Designing a minibinder for a surface-adhesin protein E-like domain

The target is a surface-adhesin protein E-like domain-containing protein from Cyanophyceae, or possibly one domain of it. Its site combines a hydrophobic patch, built from strand and helix residues, with charged and polar groups nearby.

Target sequence: MQGLRDLRLRRLISTLGATTLFVGLLGGAGLSQDAWVRLLTDDDNEIWYVNPNSIQRNGPIRFFWVYRDASANRPILVERGRNAYGMTAYLSADCRSGAVRIRAAEFFDENSTLVTKLAPGDRGPAGNAFRGHPVAQAVARYVCDR

Starting minibinder, 76 residues: MKKKLFAEVEDEDGVIASYLQQDPDDPNTVRVLLFPSLNTVDVLEFKLSEEELSKKKVTKEVEFKGKKLKVTIEKE

At the start, binder F35 and L38 cover the patch around target I102 and F130, while binder Q21, D23, R31 and N39 supply polar contacts. All structures and effects on binding here are a computer model's judgments, not measurements. Each mutant is built from and compared with the baseline, the best design so far.

1. What happens when the binder's strands receive Q21E, F35Y and V41I? Predicted binding is greatly reduced, and the mutant cannot be placed reliably. In the baseline, Q21 hydrogen-bonds to target T116 and the K117 backbone, F35 rests on target I102, P125 and F130, and V41 meets target I76 and L77. A new charge, hydroxyl or methyl group could disturb these contacts, but their effects cannot be separated.

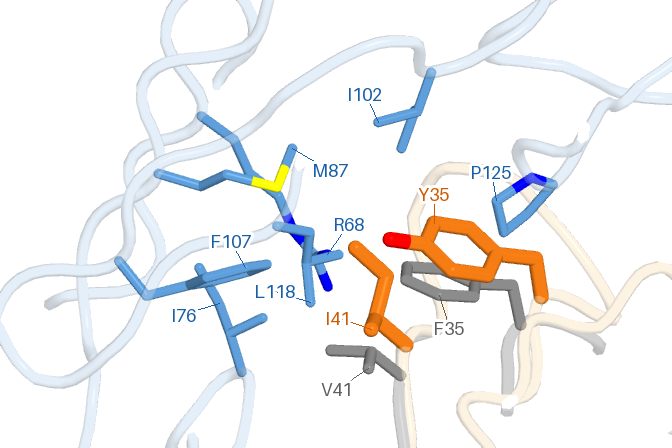
Binder V41I and F35Y near target I76, I102 and P125, with old side chains gray, new ones orange and target residues blue. Here and below, any dashes link polar atoms that lie close in one sampled model; the description keeps to bonds found in a majority of the models.

2. How do A17V, in a loop, and Y19L, on strand 2, fare? The pair falls far behind in the prediction, with no dependable pose. Baseline A17 fits against target P125, A126 and F130, and Y19 covers target L118 and P120. Valine may crowd the first spot, or leucine may replace the broad ring poorly.

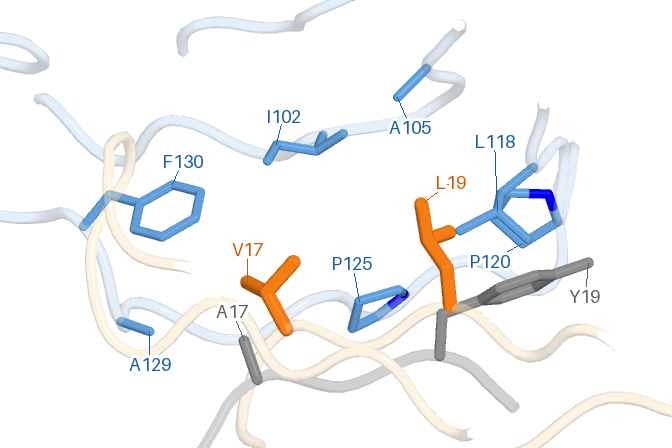
Binder A17V and Y19L with target L118, P120, P125 and F130.

3. What follows from S37T on strand 3 and T40N on strand 4? This mutant underperforms in silico. Position 37 still lies against target H133, and position 40 still grazes target R68. Their neighbors shift, however: binder L38 trades target V135 for W48, and binder V41 loses target I76, suggesting that this segment sits less well.

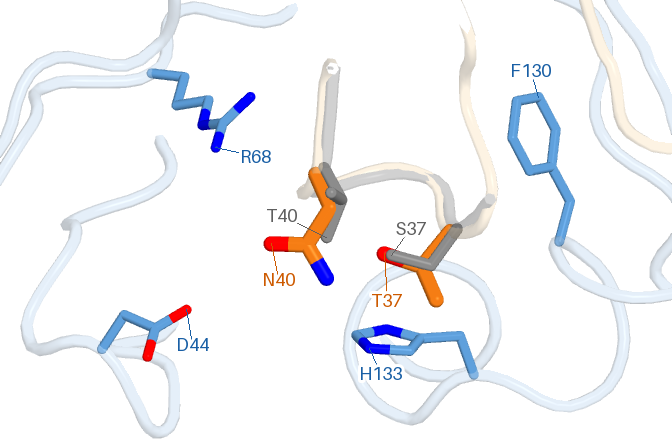
Binder S37T and T40N beside target R68, F130 and H133.

4. How does the design respond to F6P on strand 1 and L38Y in a loop? The combination is computed to be very unfavorable, and its placement is uncertain. Baseline F6 leans on target R123, while L38 nestles among target V100, I102, F130, V135 and A136. Proline can disrupt a strand, and tyrosine may be too large for that hydrophobic space.

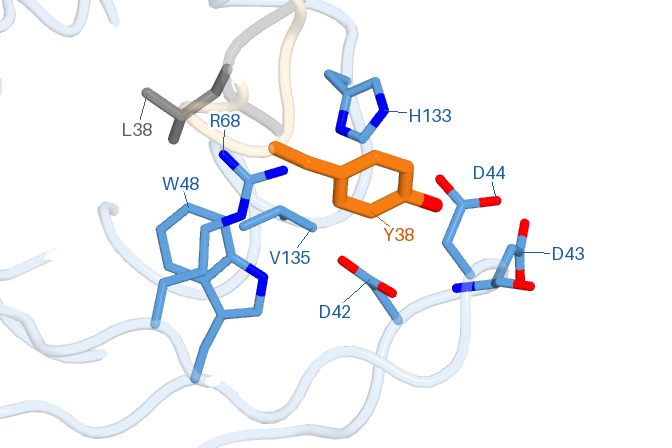
Binder L38Y, laid onto the earlier design's pose, near target W48, H133 and V135.

5. What is the effect of D23E in a loop with F35K and S37K on strand 3? Predicted binding drops sharply, and no reliable complex emerges. Glutamate keeps the charge that binder D23 uses to pair with target R80. The lysines are likelier culprits, since they put positive charge where F35 covers hydrophobic surface and S37 meets target H133.

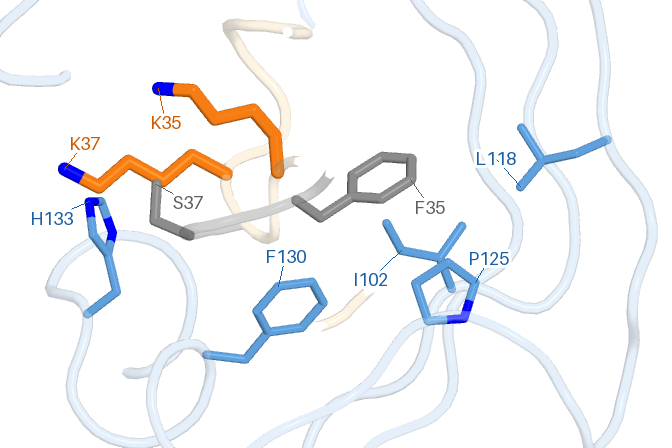
Binder F35K and S37K, overlaid on the earlier pose, with target I102, F130 and H133.

6. Where do P36A on strand 3 and V41L on strand 4 leave the design? It comes out far behind in the prediction, without a trustworthy pose. Baseline P36 only brushes target A129, and V41 contacts target I76 and L77. Losing proline's rigidity or valine's strand preference might reshape the intervening loop, though the contacts cannot settle this.

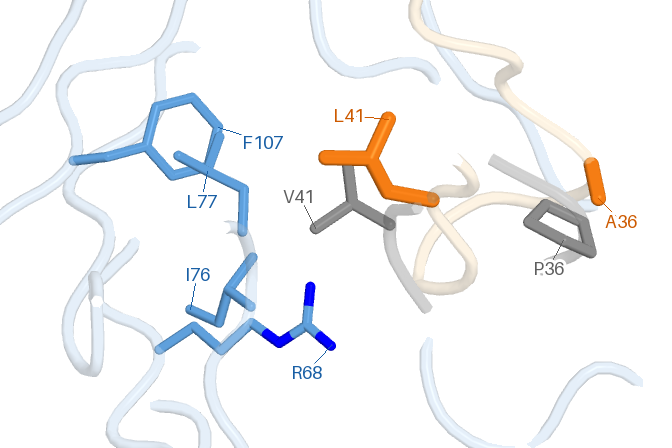
Binder V41L and P36A with target R68, I76 and L77.

7. What does the loop mutation N39D do alone? Predicted binding is essentially unchanged, so the baseline stays. Aspartate keeps the hydrogen bond to target H133 and the backbone bond with target R68, but faces target D42 with a like charge in place of a hydrogen bond. Its packing on target W48 and V135 disappears, as does binder V41's on target I76, apparently at little net cost.

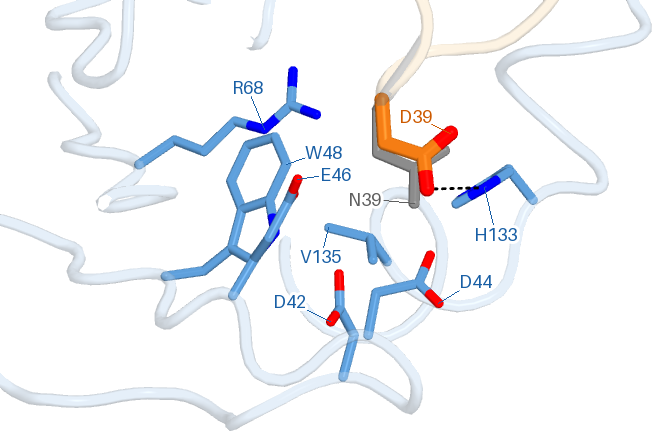
Binder N39D among target D42, W48, R68 and H133.

8. And L38I, in the same loop? It outperforms the baseline in silico and is carried forward. Isoleucine retains target F130, V135 and A136, gives up V100 and I102, and adds H133. Because the two side chains are equal in size and both hydrophobic, the gain probably reflects shape, with branching nearer the backbone suiting this surface.

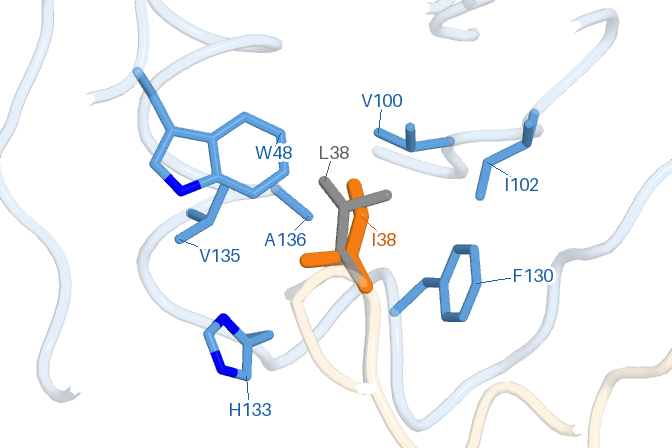
Binder L38I against target F130, H133, V135 and A136.

9. How does L33F on strand 3 compare with the new baseline? The two are about level in the prediction, and L33 stays. Leucine hardly reaches target L118, whereas phenylalanine packs against target L77, T116 and L118. Binder Q21 loses its hydrogen bond to T116, however, which may cancel the benefit.

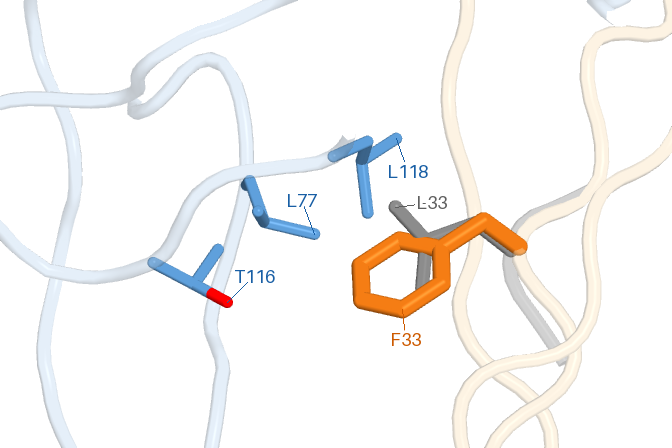
Binder L33F beside target L77, T116 and L118.

10. What comes of combining F6Y, L33V and I38K? The set is computed to be strongly unfavorable and yields no credible pose. Baseline I38 sits among target F130, H133, V135 and A136, where burying a lysine would probably be costly. The strand mutations, at position 6 by target R123 and position 33 by target L118, may also contribute.

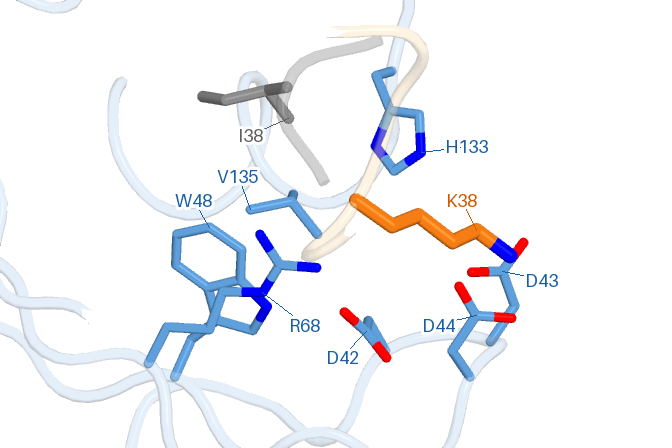
Binder I38K, placed on the earlier pose, near target W48, H133 and V135.

11. How do the strand mutations F6L, R31E and F35H perform? They badly underperform in silico. L6 still touches target R123, but E31 leaves target R80 and sets a negative charge beside target E79, while the more polar H35 loses target I102. Binder A17 and Y19 also shed packing. A new salt bridge from binder E8 to R123 and a hydrogen bond from Y19 to the target K117 backbone evidently do not compensate.

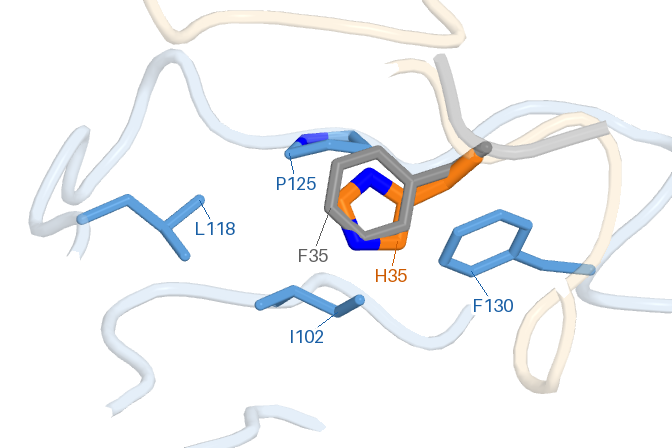
Binder F35H with target I102, L118, P125 and F130.

12. What if A17V is joined by F35Y and P36R? Predicted binding is much reduced, leaving the new contacts unknown. In the baseline, A17 and F35 both lie on target P125 and F130, so enlarging them could crowd a shared surface. Arginine also replaces a rigid proline near target A129, and no single cause stands out.

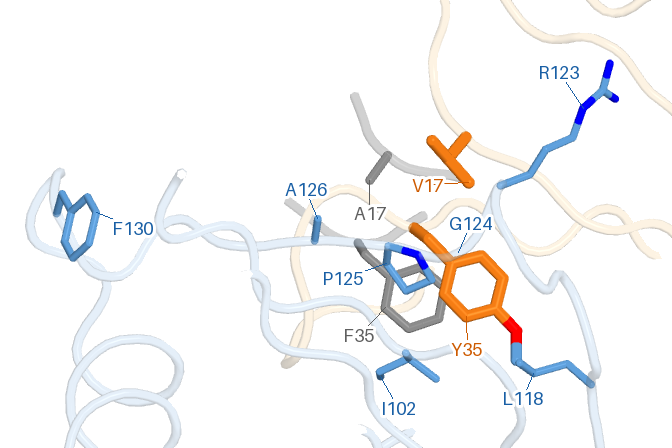
Binder F35Y and A17V near target I102, P125 and F130.

13. What is the result of N39I alone? This loop mutant trails far behind in the prediction and finds no convincing placement. Baseline N39 hydrogen-bonds to target D42, D43 and H133, which an isoleucine side chain cannot do. Since aspartate is tolerated here, the trouble is plausibly a branched, nonpolar group in a polar setting.

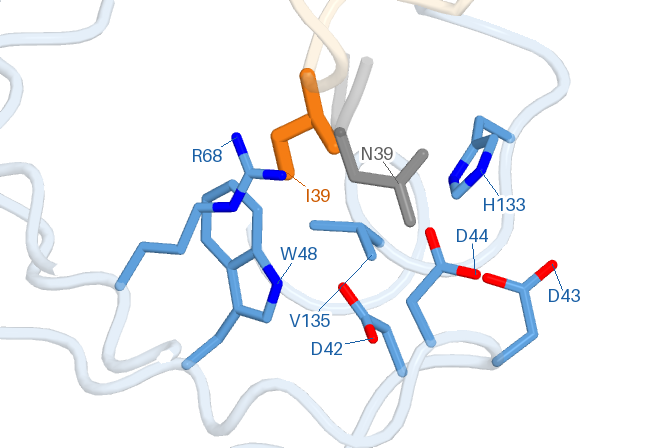
Binder N39I, superimposed on the earlier pose, among target D42, D43, W48 and H133.

14. How does D23W paired with F35Y turn out? The pair is computed to be highly unfavorable. W23 lies against target E79 and R80 but forfeits the salt bridge to R80; binder R31 also loses R80, and binder N39 loses target W48. Y35 keeps phenylalanine's partners. The lost salt bridge is a plausible cause, but so is a hydroxyl on the hydrophobic patch.

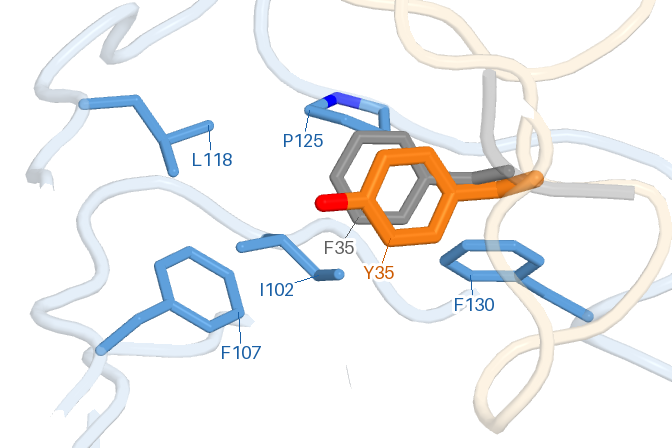
Binder F35Y beside target I102, F107, P125 and F130.

15. What do E8R on strand 1 and Q21K on strand 2 bring? Predicted binding is improved, and both enter the baseline. Position 8 has no lasting target contact before or after, and K21 keeps glutamine's hydrogen bonds to target T116 and the K117 backbone. The contacts therefore leave the gain unexplained, although added positive charge might suit nearby target E79.

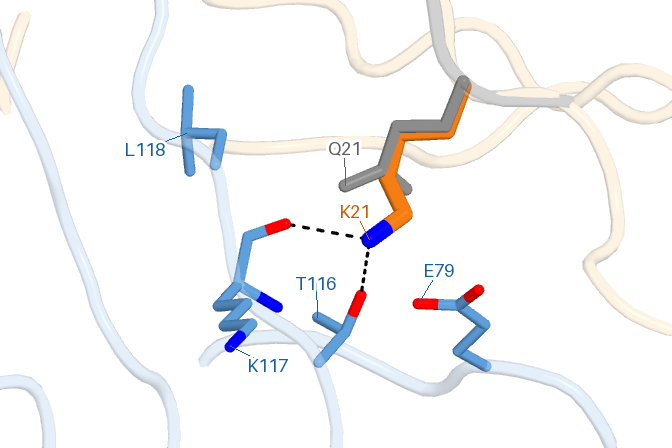
Binder Q21K with target E79, T116, K117 and L118.

16. What about E61Y on strand 5? The mutation is computed to be roughly neutral and is not kept. Neither glutamate nor tyrosine consistently touches the target, which probably explains why such different chemistry matters so little.

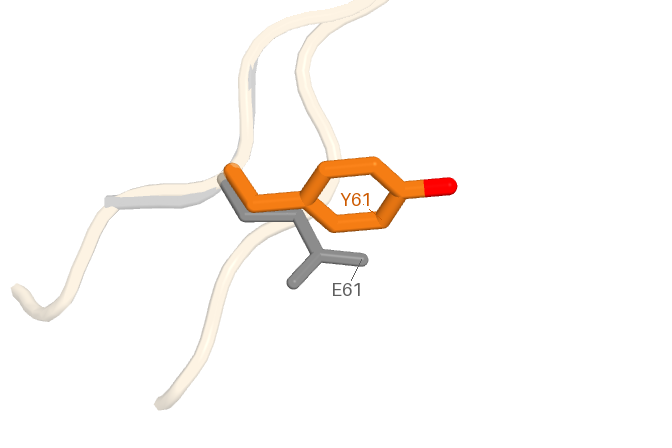
Binder E61Y, with no target residue close enough to draw.

17. How do R31D on strand 3 and N39H in the loop fare together? They underperform by a wide margin in silico. D31 gains a salt bridge to target R80 but sits near the like charge of target E79. H39 hydrogen-bonds to target D44 instead of D42, D43 and H133, and loses W48. Binder A17 and V41 lose packing too. Repulsion, histidine's bulk or both could be responsible.

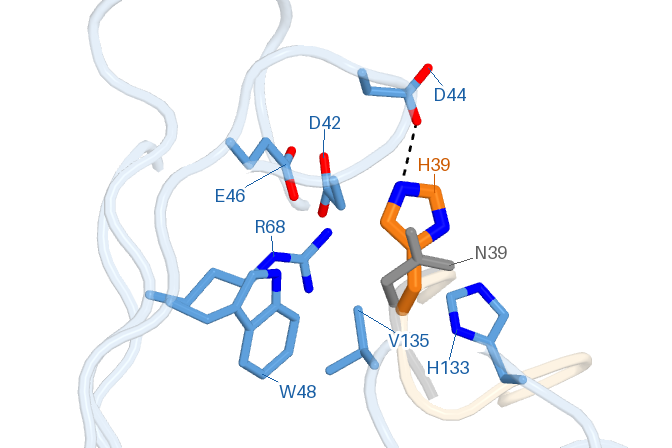
Binder N39H among target D42, D44, R68 and H133.

18. What happens with P36Y and S37N on strand 3, plus N39S? The mutant comes out ahead in the prediction and becomes the baseline. Y36, like proline, only skims target A129, while N37 adds A129 to its contact with target H133. S39 keeps the H133 hydrogen bond and the backbone bond with target R68, releasing target D42, D43 and W48. Binder V41 leaves target I76 and L77 as binder V43 takes up L77. The segment may settle better, but no single mutation can be credited.

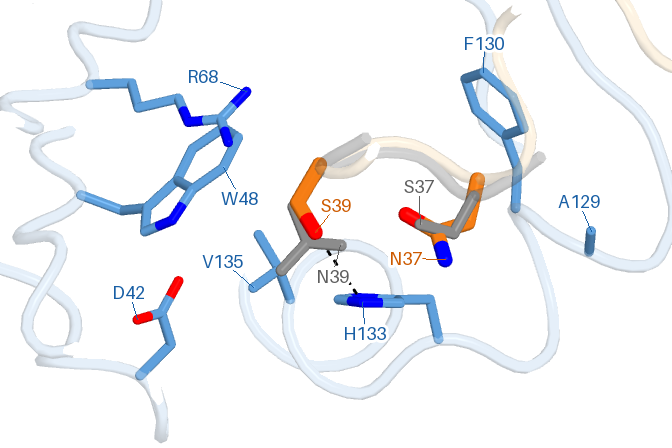
Binder N39S and S37N near target R68, A129 and H133.

The best design overall carries E8R, Q21K, P36Y, S37N, L38I and N39S. It far outperforms the starting design in silico, and its interface is predicted with confidence.

Final sequence: MKKKLFARVEDEDGVIASYLKQDPDDPNTVRVLLFYNISTVDVLEFKLSEEELSKKKVTKEVEFKGKKLKVTIEKE

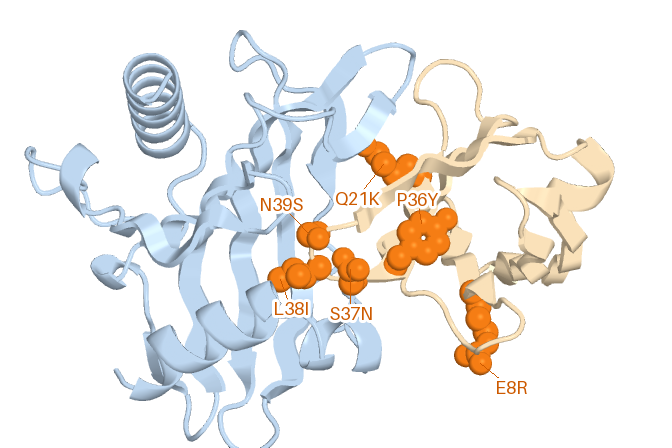
The whole final complex, with the target pale blue, the binder pale orange and side chains that differ from the start as orange spheres.

The predictions favor a hydrophobic center: binder F35 over target I102, L118, P125 and F130, and isoleucine over leucine at binder position 38, against target F130, H133, V135 and A136. Beside these, the binder keeps a small A17 on target P125 and an aromatic Y19 on target L118 and P120. Binder position 39 appears to need a small polar side chain that hydrogen-bonds to target H133 while preserving the backbone bond with target R68, and N37 adds packing alongside.

At the edges, the favored binder has K21 hydrogen-bonded to target T116 and K117, acidic D23 and D25 paired with target R80, R31 against target E79 and R80, and F6 and E76 meeting target R123.

The clearest thing to avoid in the predictions is isoleucine at binder position 39. Mutants with tyrosine, histidine or lysine at 35, tyrosine or lysine at 38, valine at 17, or an acid at 31 are also computed to be much worse, although each of those mutations comes with others, so the individual warnings are less certain.